Mutating an antibody Fv against diphthamide biosynthesis protein 3

The starting design was an antibody Fv modelled against diphthamide biosynthesis protein 3 from Trypanosomatidae, sitting across a short helix and the neighbouring strands and loops.

Target: MEEFHYEEVQLSEMTLEDGVLRFPCPCGDLFELLLEDFISGSDVAQCPTCSLTIKVLFSKEEKNHFLALNTVGDVCAAAA

Starting design: VH: QITLKESGPTLVKPTQTLTLTCTVSGFSLTDYDVHWIRQPPGKALEWLGVIYSNDFKKYNAAFMSRLTITKDNSKNQVVLTMNNMDPVDTATYYCARYDKPRRSLDYWGQGTLVTVSS VL: DIQMTQSPSSLSASVGDRVTITCKASQDIRYVLAWYQQKPGKAPKLLIYDASNRFTGVPDRFSGSGYGTDFTFTISSLQPEDIATYFCQQDFRAPFTFGQGTKLEIK

Folding the sequences together gives this model.
Amino acid sequence: MEEFHYEEVQLSEMTLEDGVLRFPCPCGDLFELLLEDFISGSDVAQCPTCSLTIKVLFSKEEKNHFLALNTVGDVCAAAA
Amino acid sequence: QITLKESGPTLVKPTQTLTLTCTVSGFSLTDYDVHWIRQPPGKALEWLGVIYSNDFKKYNAAFMSRLTITKDNSKNQVVLTMNNMDPVDTATYYCARYDKPRRSLDYWGQGTLVTVSS
Amino acid sequence: DIQMTQSPSSLSASVGDRVTITCKASQDIRYVLAWYQQKPGKAPKLLIYDASNRFTGVPDRFSGSGYGTDFTFTISSLQPEDIATYFCQQDFRAPFTFGQGTKLEIK
């Protein structure tokens, strides 16, 4: 299903902080995508202030690498 | 229509390996994540781990040295393996489906009580 | 780990009473919190997701609110079939921890 998005953004351009992926929104706020939503298969970040969305672009290999680097603490992770 | 069901042994001796199978129906394991949770008698729920629809896995660090979760999408089965069982591991074990839009466990299996005793 | 602390651990109320249960997270979990009902010998059932949304088929008397660290679950008019233990769970960051539960009884 195709959705209308303000922009398509590479995963490498997103910033991860405290379990949230972020990218600057033209309204002055940030597009946000929860890390656990991303892990579960979401590729859309939404600005909480305006209704704009962006699509996050990545290959399977990029996603797996990103997740391996950013899974720490009281859990361990394994790729398929 | 959506169901999950845990099956496996109900009695295990200390040091043995527990293997539980979660058989699902009414949805595809390629679309949903499945979590394992346990509940010791009279105690709170403990999250054990998850296998994601894309086969990525996370385990609770407290169990990671002896816990493995695998799945077979074509058989609609998720398998929990826990090595070196101890009487403190006596609990009801549940598998549950994670609904991504709602960020919650919307359907649970009935649970299976596993008793670990010498 | 994000710790989830519920209060009270138990309570007794009459049919028709308003019941309130709280859940406090040790770290900011935004709105990513669910409430479950568990009856004796049964698996938990989802009631509330994303802090405030009722799951399909859940009666209007069940509601939830909160953001960040402080969350509230309310039964507006207690019914006899609501006797159960209620749990919160955060799904913001693994391990996806549960509150210790609140046992609700009818007096």
């Amino acid at each position: 299903m195709e959705e209308f998005h303000y922009e398509e953004v590479q995963l490498s351009e997103m910033t991860l902080e405290d379990g949230v992926l972020r990218f600057p929104c033209p309204c002055g706020d940030l597009f946000e995508l929860l890390l656990e939503d991303f892990i579960s298969g979401s590729d859309v970040a939404q600005c909480p202030t305006c209704s704009l969305t962006i699509k996050v672009l990545f290959s399977k290999e990029e996603k797996n690498h990103f997740l391996a680097l950013n899974t720490v603490g009281d859990v361990c992770a394994a790729a398929a | 229509q959506i169901t999950l069901k845990e099956s496996g042994p109900t009695l295990v001796k200390p040091t043995q390996t527990l293997t539980l199978t979660c058989t699902v129906s009414g949805f595809s394991l390629t679309d949903y994540d499945v979590h394992w949770i346990r509940q010791p008698p009279g105690k709170a729920l403990e999250w054990l781990g998850v296998i994601y629809s894309n086969d990525f896995k996370k385990y609770n660090a407290a169990f990671m040295s002896r816990l493995t979760i695998t799945k077979d999408n074509s058989k609609n089965q998720v398998v929990l393996t826990m090595n070196n069982m101890d009487p403190v591991d006596t609990a009801t074990y549940y598998c549950a489906r994670y609904d991504k839009p709602r960020r919650s466990l919307d359907y649970w299996g009935q649970g299976t009580l596993v008793t670990v005793s010498s | 780990d994000i710790q989830m602390t519920q209060s009270p651990s138990s309570l007794s109320a009459s049919v028709g009473d308003r019941v309130t249960i709280t859940c406090k997270a040790s770290q900011d979990i935004r709105y990513v919190l669910a409430w479950y009902q568990q009856k004796p010998g049964k698996a938990p059932k989802l009631l509330i997701y994303d802090a405030s949304n009722r799951f399909t088929g859940v009666p209007d008397r069940f509601s939830g609110s909160g953001y960040g660290t402080d969350f509230t679950f309310t039964i507006s008019s207690l019914q006899p079939e609501d006797i159960a233990t209620y749990f919160c769970q955060q799904d913001f960051r693994a391990p996806f921890t549960f509150g210790q539960g609140t046992k609700l009884e009818i007096k």

All structures and binding outcomes here were computed, and none was checked by experiment. Numbering runs sequentially along each chain and follows no antibody scheme.

On the target's helix, Glu36 took a hydrogen bond from heavy-chain Tyr52, formed a salt bridge with heavy-chain Lys58 and lay against light-chain Phe96. Heavy-chain Asp33 and Lys100 hydrogen-bonded to target Ser40, and heavy-chain Arg103 paired with target Asp37. Further out, heavy-chain Phe56 rested on target Leu67, light-chain Phe92 covered target Gly19 and Val20, and light-chain Pro95 met target Val75.

Design 1. The predicted binding call for heavy-chain tyrosine 52 to phenylalanine was a large loss against the start. This CDR-H2 tyrosine had hydrogen-bonded to target Glu36 and packed against target Ile39, and the mutant could not be placed reliably. Phenylalanine keeps the ring and lacks only the hydroxyl, which suggested that the hydrogen bond mattered.

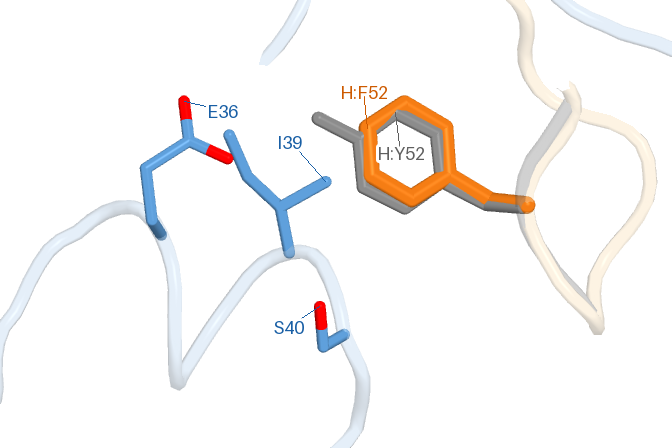
Heavy-chain tyrosine 52 (gray) to phenylalanine (orange), overlaid on the earlier pose, with target Glu36, Ile39 and Ser40 in blue. Here and below, any dashes link polar atoms that lie close in one sampled model; a bond that most other predictions lack is treated as absent in the text.

Design 2. Modelled binding after light-chain valine 32 to phenylalanine was far worse than that of the start. The valine, in CDR-L1, had only grazed target Leu34, and the mutant had no dependable pose. A light contact does not guarantee spare room, and the much larger ring may not have fitted.

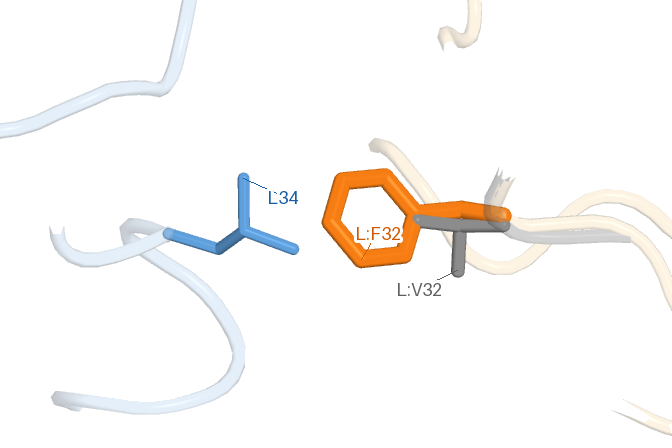
Light-chain valine 32 to phenylalanine, overlaid on the earlier pose beside target Leu34.

Design 3. Heavy-chain asparagine 54 to aspartate was expected to lower affinity sharply from the start. The asparagine, in CDR-H2, had brushed target Ile39 and Lys63, and no convincing complex emerged with aspartate. The mutation added a negative charge with little change in shape, and such faint contacts did not explain the result.

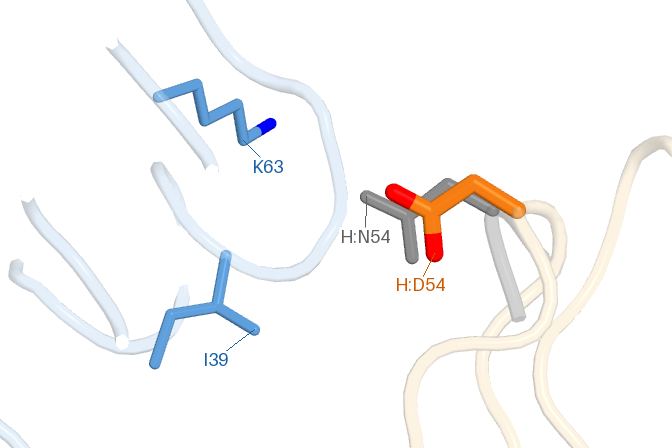
Heavy-chain asparagine 54 to aspartate, overlaid on the earlier pose near target Ile39 and Lys63.

Design 4. Against the start, heavy-chain tyrosine 52 to arginine was predicted to leave a much poorer binder. Tyrosine's contacts with target Glu36 and Ile39 gave way to an uncertain pose. Arginine can pair with glutamate, but its long, flexible side chain probably could not stand in for a rigid ring holding a hydroxyl in place.

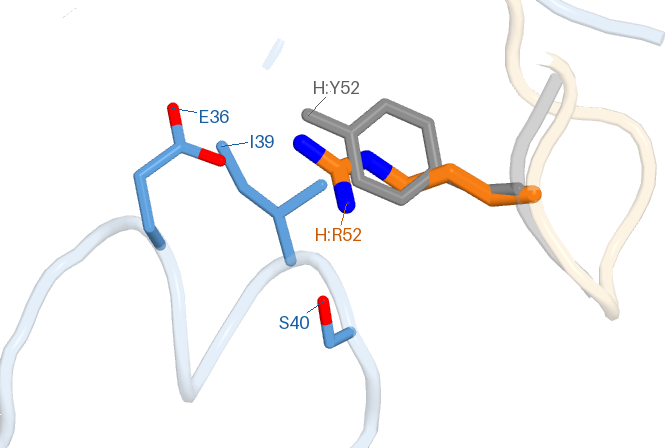
Heavy-chain tyrosine 52 to arginine, overlaid on the earlier pose with target Glu36, Ile39 and Ser40.

Design 5. Mutating heavy-chain phenylalanine 56 to threonine greatly decreased predicted affinity, so the start remained the best design so far. The CDR-H2 ring had lain against target Leu67, and without it the Fv found no reliable seat. Small, polar threonine likely covered too little of that hydrophobic surface.

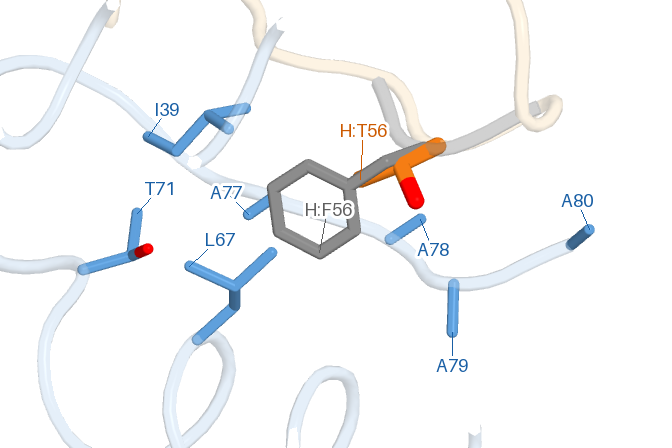
Heavy-chain phenylalanine 56 to threonine, overlaid on the earlier pose with target Ile39, Leu67, Thr71 and Ala77 to Ala80.

Design 6. The predicted call for heavy-chain lysine 58 to leucine was a gain over the start, making this the best design so far. The CDR-H2 lysine had formed a salt bridge with target Glu36 and touched target Thr71, whereas leucine packed against target Ala77. Heavy-chain Tyr52 also gained packing on target Glu36, as did heavy-chain Lys57 on target Ala78. A closer nonpolar fit along the alanine-rich strand apparently outweighed the salt bridge, whose charges must shed water to pair. Leu58 was carried forward.

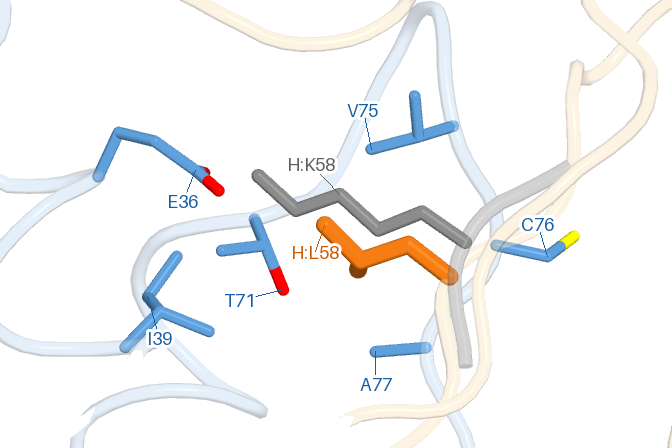
Heavy-chain lysine 58 to leucine, with target Glu36, Ile39, Thr71 and Val75 to Ala77.

Design 7. Computed binding after light-chain phenylalanine 92 to leucine was far worse than that of design 6. In CDR-L3, the phenylalanine had covered target Gly19 and Val20, and the leucine version gave no trustworthy complex. Glycine leaves the backbone accessible to a flat ring, a fit that branched leucine may have been unable to copy.

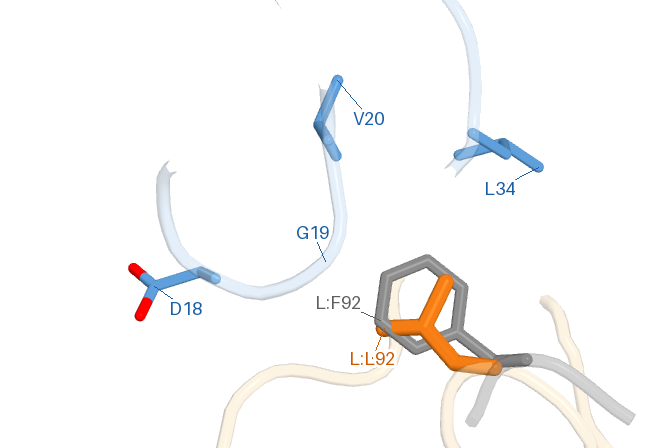
Light-chain phenylalanine 92 to leucine, with target Asp18, Gly19, Val20 and Leu34.

Design 8. Heavy-chain aspartate 33 to asparagine was expected to lower affinity steeply from design 6. The CDR-H1 aspartate had hydrogen-bonded to target Ser40, and the mutant's placement was unresolved. Asparagine is similar in size and also forms hydrogen bonds, so the charged carboxylate, a stronger acceptor, seemed to be what counted.

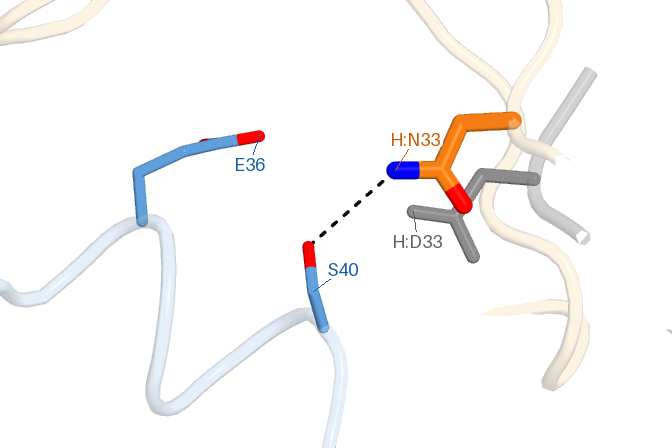
Heavy-chain aspartate 33 to asparagine, with target Glu36 and Ser40.

Design 9. Against design 6, light-chain phenylalanine 92 to tyrosine was predicted to make a far poorer binder. The ring that had met target Gly19 and Val20 was retained, yet no reliable pose resulted. The added hydroxyl may have been crowded or buried without a partner. Together with the leucine result, this pointed to a preference for a plain aromatic ring.

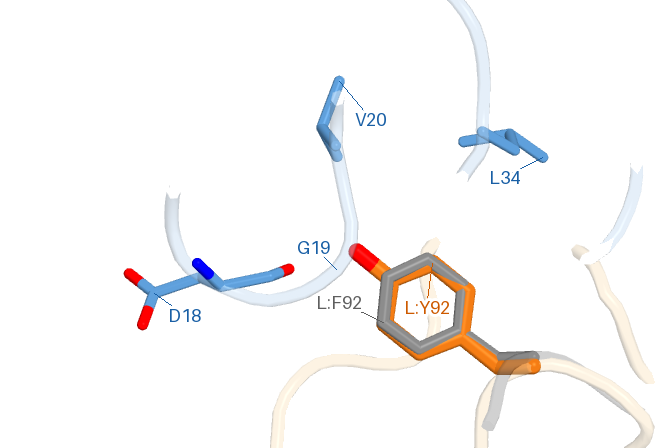
Light-chain phenylalanine 92 to tyrosine, overlaid on the earlier pose with target Asp18, Gly19, Val20 and Leu34.

Design 10. Changing light-chain phenylalanine 96 to leucine decreased modelled affinity heavily relative to design 6. This CDR-L3 ring had pressed against target Glu36, and the mutant could not be positioned with confidence. Even glutamate has a hydrocarbon stretch to pack against, and leucine probably filled the space beside it less well.

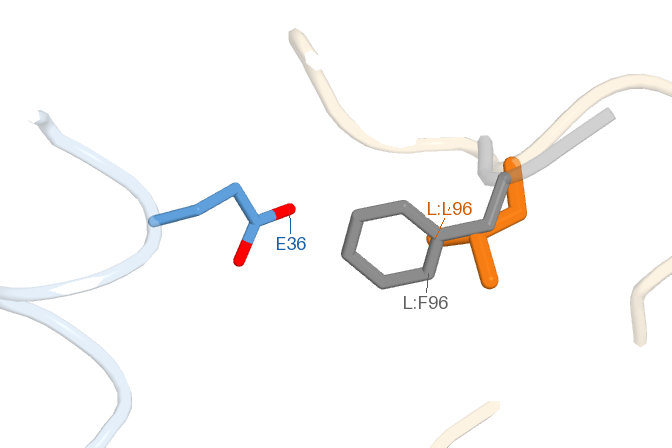
Light-chain phenylalanine 96 to leucine, beside target Glu36.

Design 11. The computed binding call for light-chain phenylalanine 96 to tryptophan was a large loss against design 6. Where phenylalanine had fitted against target Glu36, tryptophan yielded no credible arrangement. With both a smaller side chain and a bulkier one faring badly, the site appeared to be closely matched to a single ring.

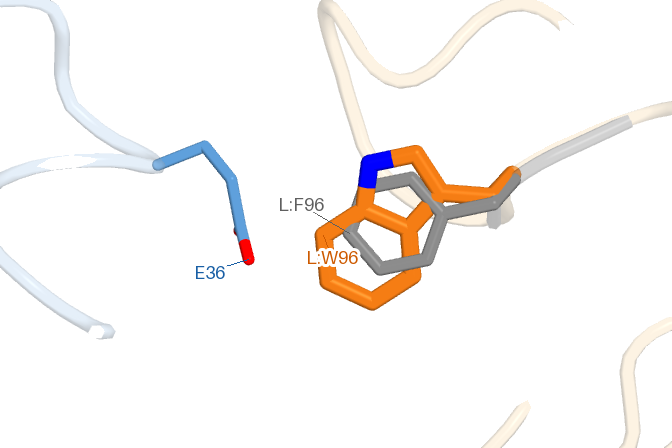
Light-chain phenylalanine 96 to tryptophan, overlaid on the earlier pose beside target Glu36.

Design 12. Predicted binding after heavy-chain phenylalanine 56 to lysine was much worse than that of design 6. There the ring had nestled among target Ile39, Leu67, Ala77, Ala78 and Ala79, while the lysine mutant had no well-defined pose. Burying a charge in that nonpolar patch would be costly, and, like the threonine result, this suggested a need for hydrophobic bulk.

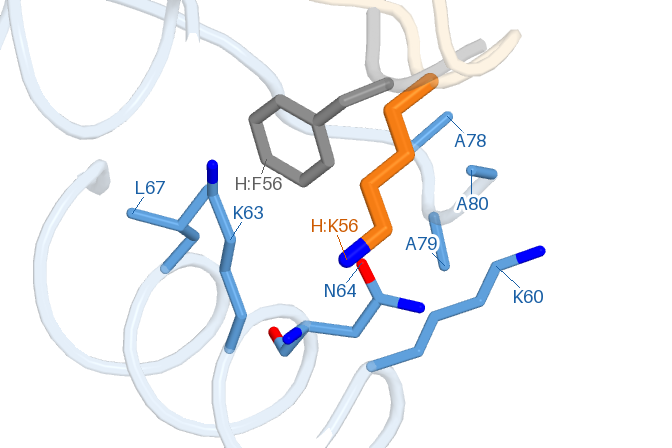
Heavy-chain phenylalanine 56 to lysine, overlaid on the earlier pose with target Lys60, Lys63, Asn64, Leu67 and Ala78 to Ala80.

Design 13. Heavy-chain asparagine 54 to aspartate, this time made in design 6, was expected to raise affinity greatly, and it became the best design so far. Asparagine had skimmed target Ile39, Lys63 and Ala80, and aspartate skimmed just Lys63 and Ala80. Attraction to the target lysine may have helped, but no salt bridge appeared, and the contacts did not account for so large a gain. Design 3 differed only in having lysine at heavy-chain position 58, so the benefit depended on that neighbour, perhaps through how CDR-H2 sat. Asp54 and Leu58 were both carried forward.

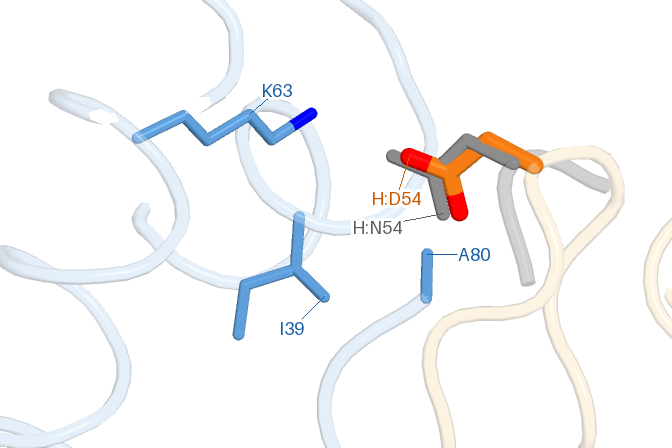
Heavy-chain asparagine 54 to aspartate, with target Ile39, Lys63 and Ala80.

Design 14. Against design 13, light-chain proline 95 to lysine was predicted to leave a much weaker binder. Either residue at this CDR-L3 position packed against target Asp74 and Val75, but contacts shifted elsewhere. Heavy-chain Tyr52 lost its hydrogen bond and packing with target Glu36, and heavy-chain Asp55 left target Ala80. Target Glu36 instead took a hydrogen bond from heavy-chain Tyr98 and packing from heavy-chain Arg103, while heavy-chain Phe56 reached target Asn64. Proline's rigidity may have helped hold the wider interface in register.

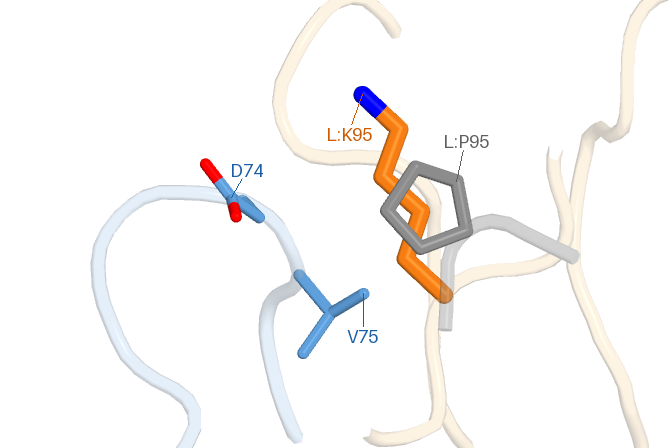
Light-chain proline 95 to lysine, with target Asp74 and Val75.

Design 15. Mutating light-chain phenylalanine 96 to tyrosine decreased predicted affinity relative to design 13. Tyrosine kept the packing on target Glu36 and added a hydrogen bond to it. However, that glutamate now lay close to the similarly charged heavy-chain Asp33, and heavy-chain Tyr59 lost its packing on target Cys76. The new bond seemed not to repay the repulsion and lost contact.

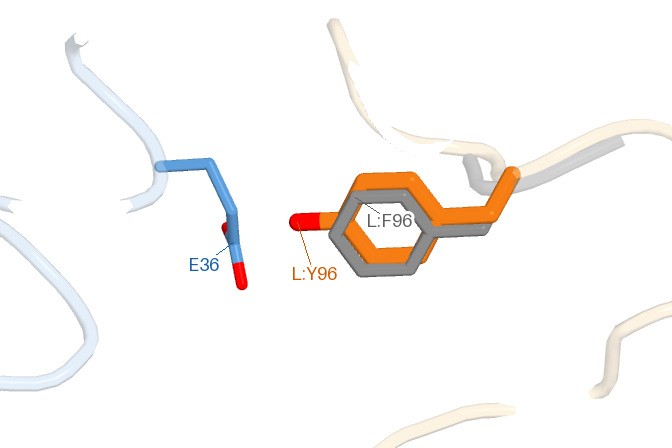
Light-chain phenylalanine 96 to tyrosine, beside target Glu36.

Design 16. The predicted call for heavy-chain aspartate 33 to asparagine, now made in design 13, was a large loss. Aspartate had still been hydrogen-bonded to target Ser40, and the amide again left the complex poorly defined. Seeing this in two backgrounds strengthened the case for a carboxylate here.

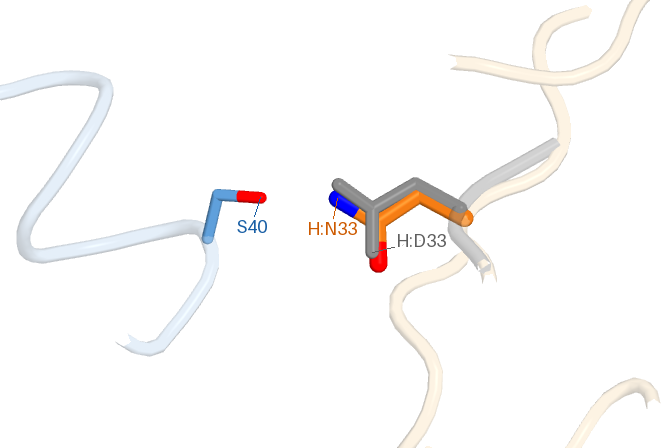
Heavy-chain aspartate 33 to asparagine, overlaid on the earlier pose beside target Ser40.

Design 17. Modelled binding after heavy-chain aspartate 54 to serine was worse than that of design 13. Serine kept a glancing contact with target Ala80 but lost the one with target Lys63. With Leu58 present in the heavy chain, aspartate had now beaten both neutral alternatives, consistent with a helpful attraction to that lysine, though the contact evidence was thin.

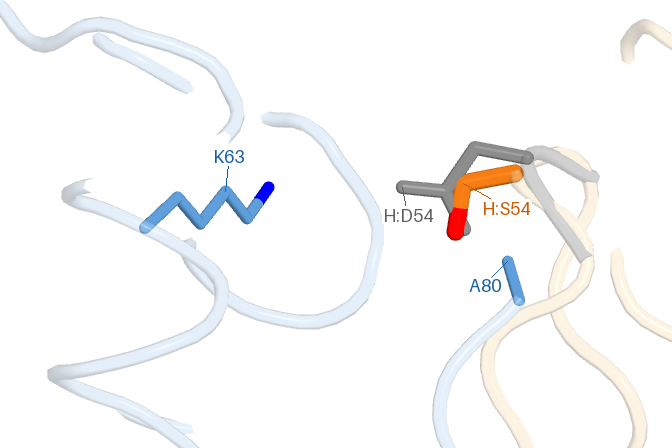
Heavy-chain aspartate 54 to serine, with target Lys63 and Ala80.

Design 18. Heavy-chain lysine 57 to tyrosine was expected to lower affinity far below that of design 13. At this CDR-H2 position, both residues packed against target Ala78 and made the same backbone-to-backbone hydrogen bond with it. Trading a flexible, charged side chain for a bulky ring left those contacts intact, so they did not explain the loss.

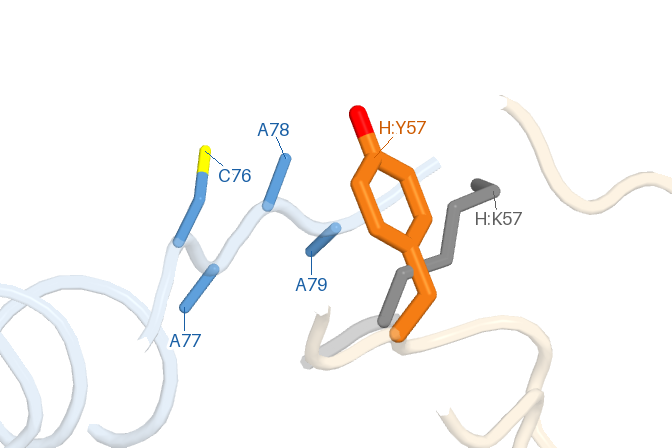
Heavy-chain lysine 57 to tyrosine, with target Cys76, Ala77, Ala78 and Ala79.

The best design overall was design 13, which combined heavy-chain lysine 58 to leucine with heavy-chain asparagine 54 to aspartate. It was predicted to bind far better than the start, with moderate confidence in its modelled interface.

Final design: VH: QITLKESGPTLVKPTQTLTLTCTVSGFSLTDYDVHWIRQPPGKALEWLGVIYSDDFKLYNAAFMSRLTITKDNSKNQVVLTMNNMDPVDTATYYCARYDKPRRSLDYWGQGTLVTVSS VL: DIQMTQSPSSLSASVGDRVTITCKASQDIRYVLAWYQQKPGKAPKLLIYDASNRFTGVPDRFSGSGYGTDFTFTISSLQPEDIATYFCQQDFRAPFTFGQGTKLEIK

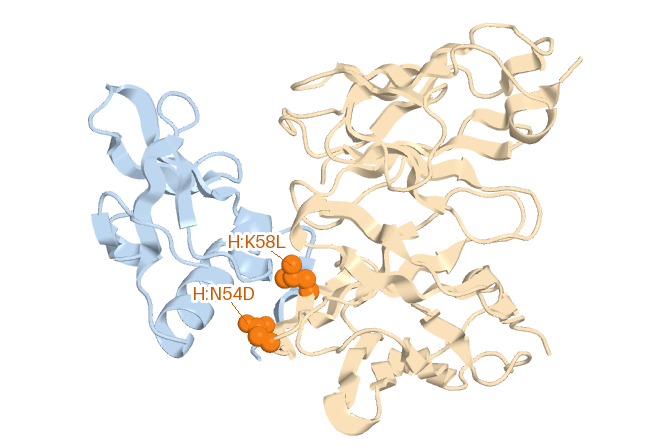
The whole final complex, with the target pale blue, the binder pale orange and the side chains that differ from the start, heavy-chain Asp54 and Leu58, as orange spheres.

At the target's short helix, the predictions favored precise polar partners: a tyrosine at heavy-chain 52 for target Glu36 and an aspartate at heavy-chain 33 for target Ser40. Heavy-chain Lys100 and Arg103 also bonded to this helix, and light-chain Arg30 paired with target Glu32 nearby, though these were never varied. For packing, the predictions favored phenylalanine at heavy-chain 56 against the target's Ile39 and Leu67 patch, at light-chain 92 over target Gly19 and Val20, and at light-chain 96 beside target Glu36.

Along the target's C-terminal stretch, heavy-chain Lys57, Tyr59 and Ala61 made backbone hydrogen bonds to target Ala78, Cys76 and Asp74, respectively. Here the predictions favored nonpolar leucine at heavy-chain 58 and, only alongside it, aspartate at heavy-chain 54. They argued against added bulk at light-chain 32, tyrosine at heavy-chain 57, lysine in place of light-chain Pro95, and a small polar or positively charged residue at heavy-chain 56. They also warned against seemingly conservative swaps at the main contacts, where adding a hydroxyl, removing one or neutralizing a carboxylate was enough to weaken predicted binding.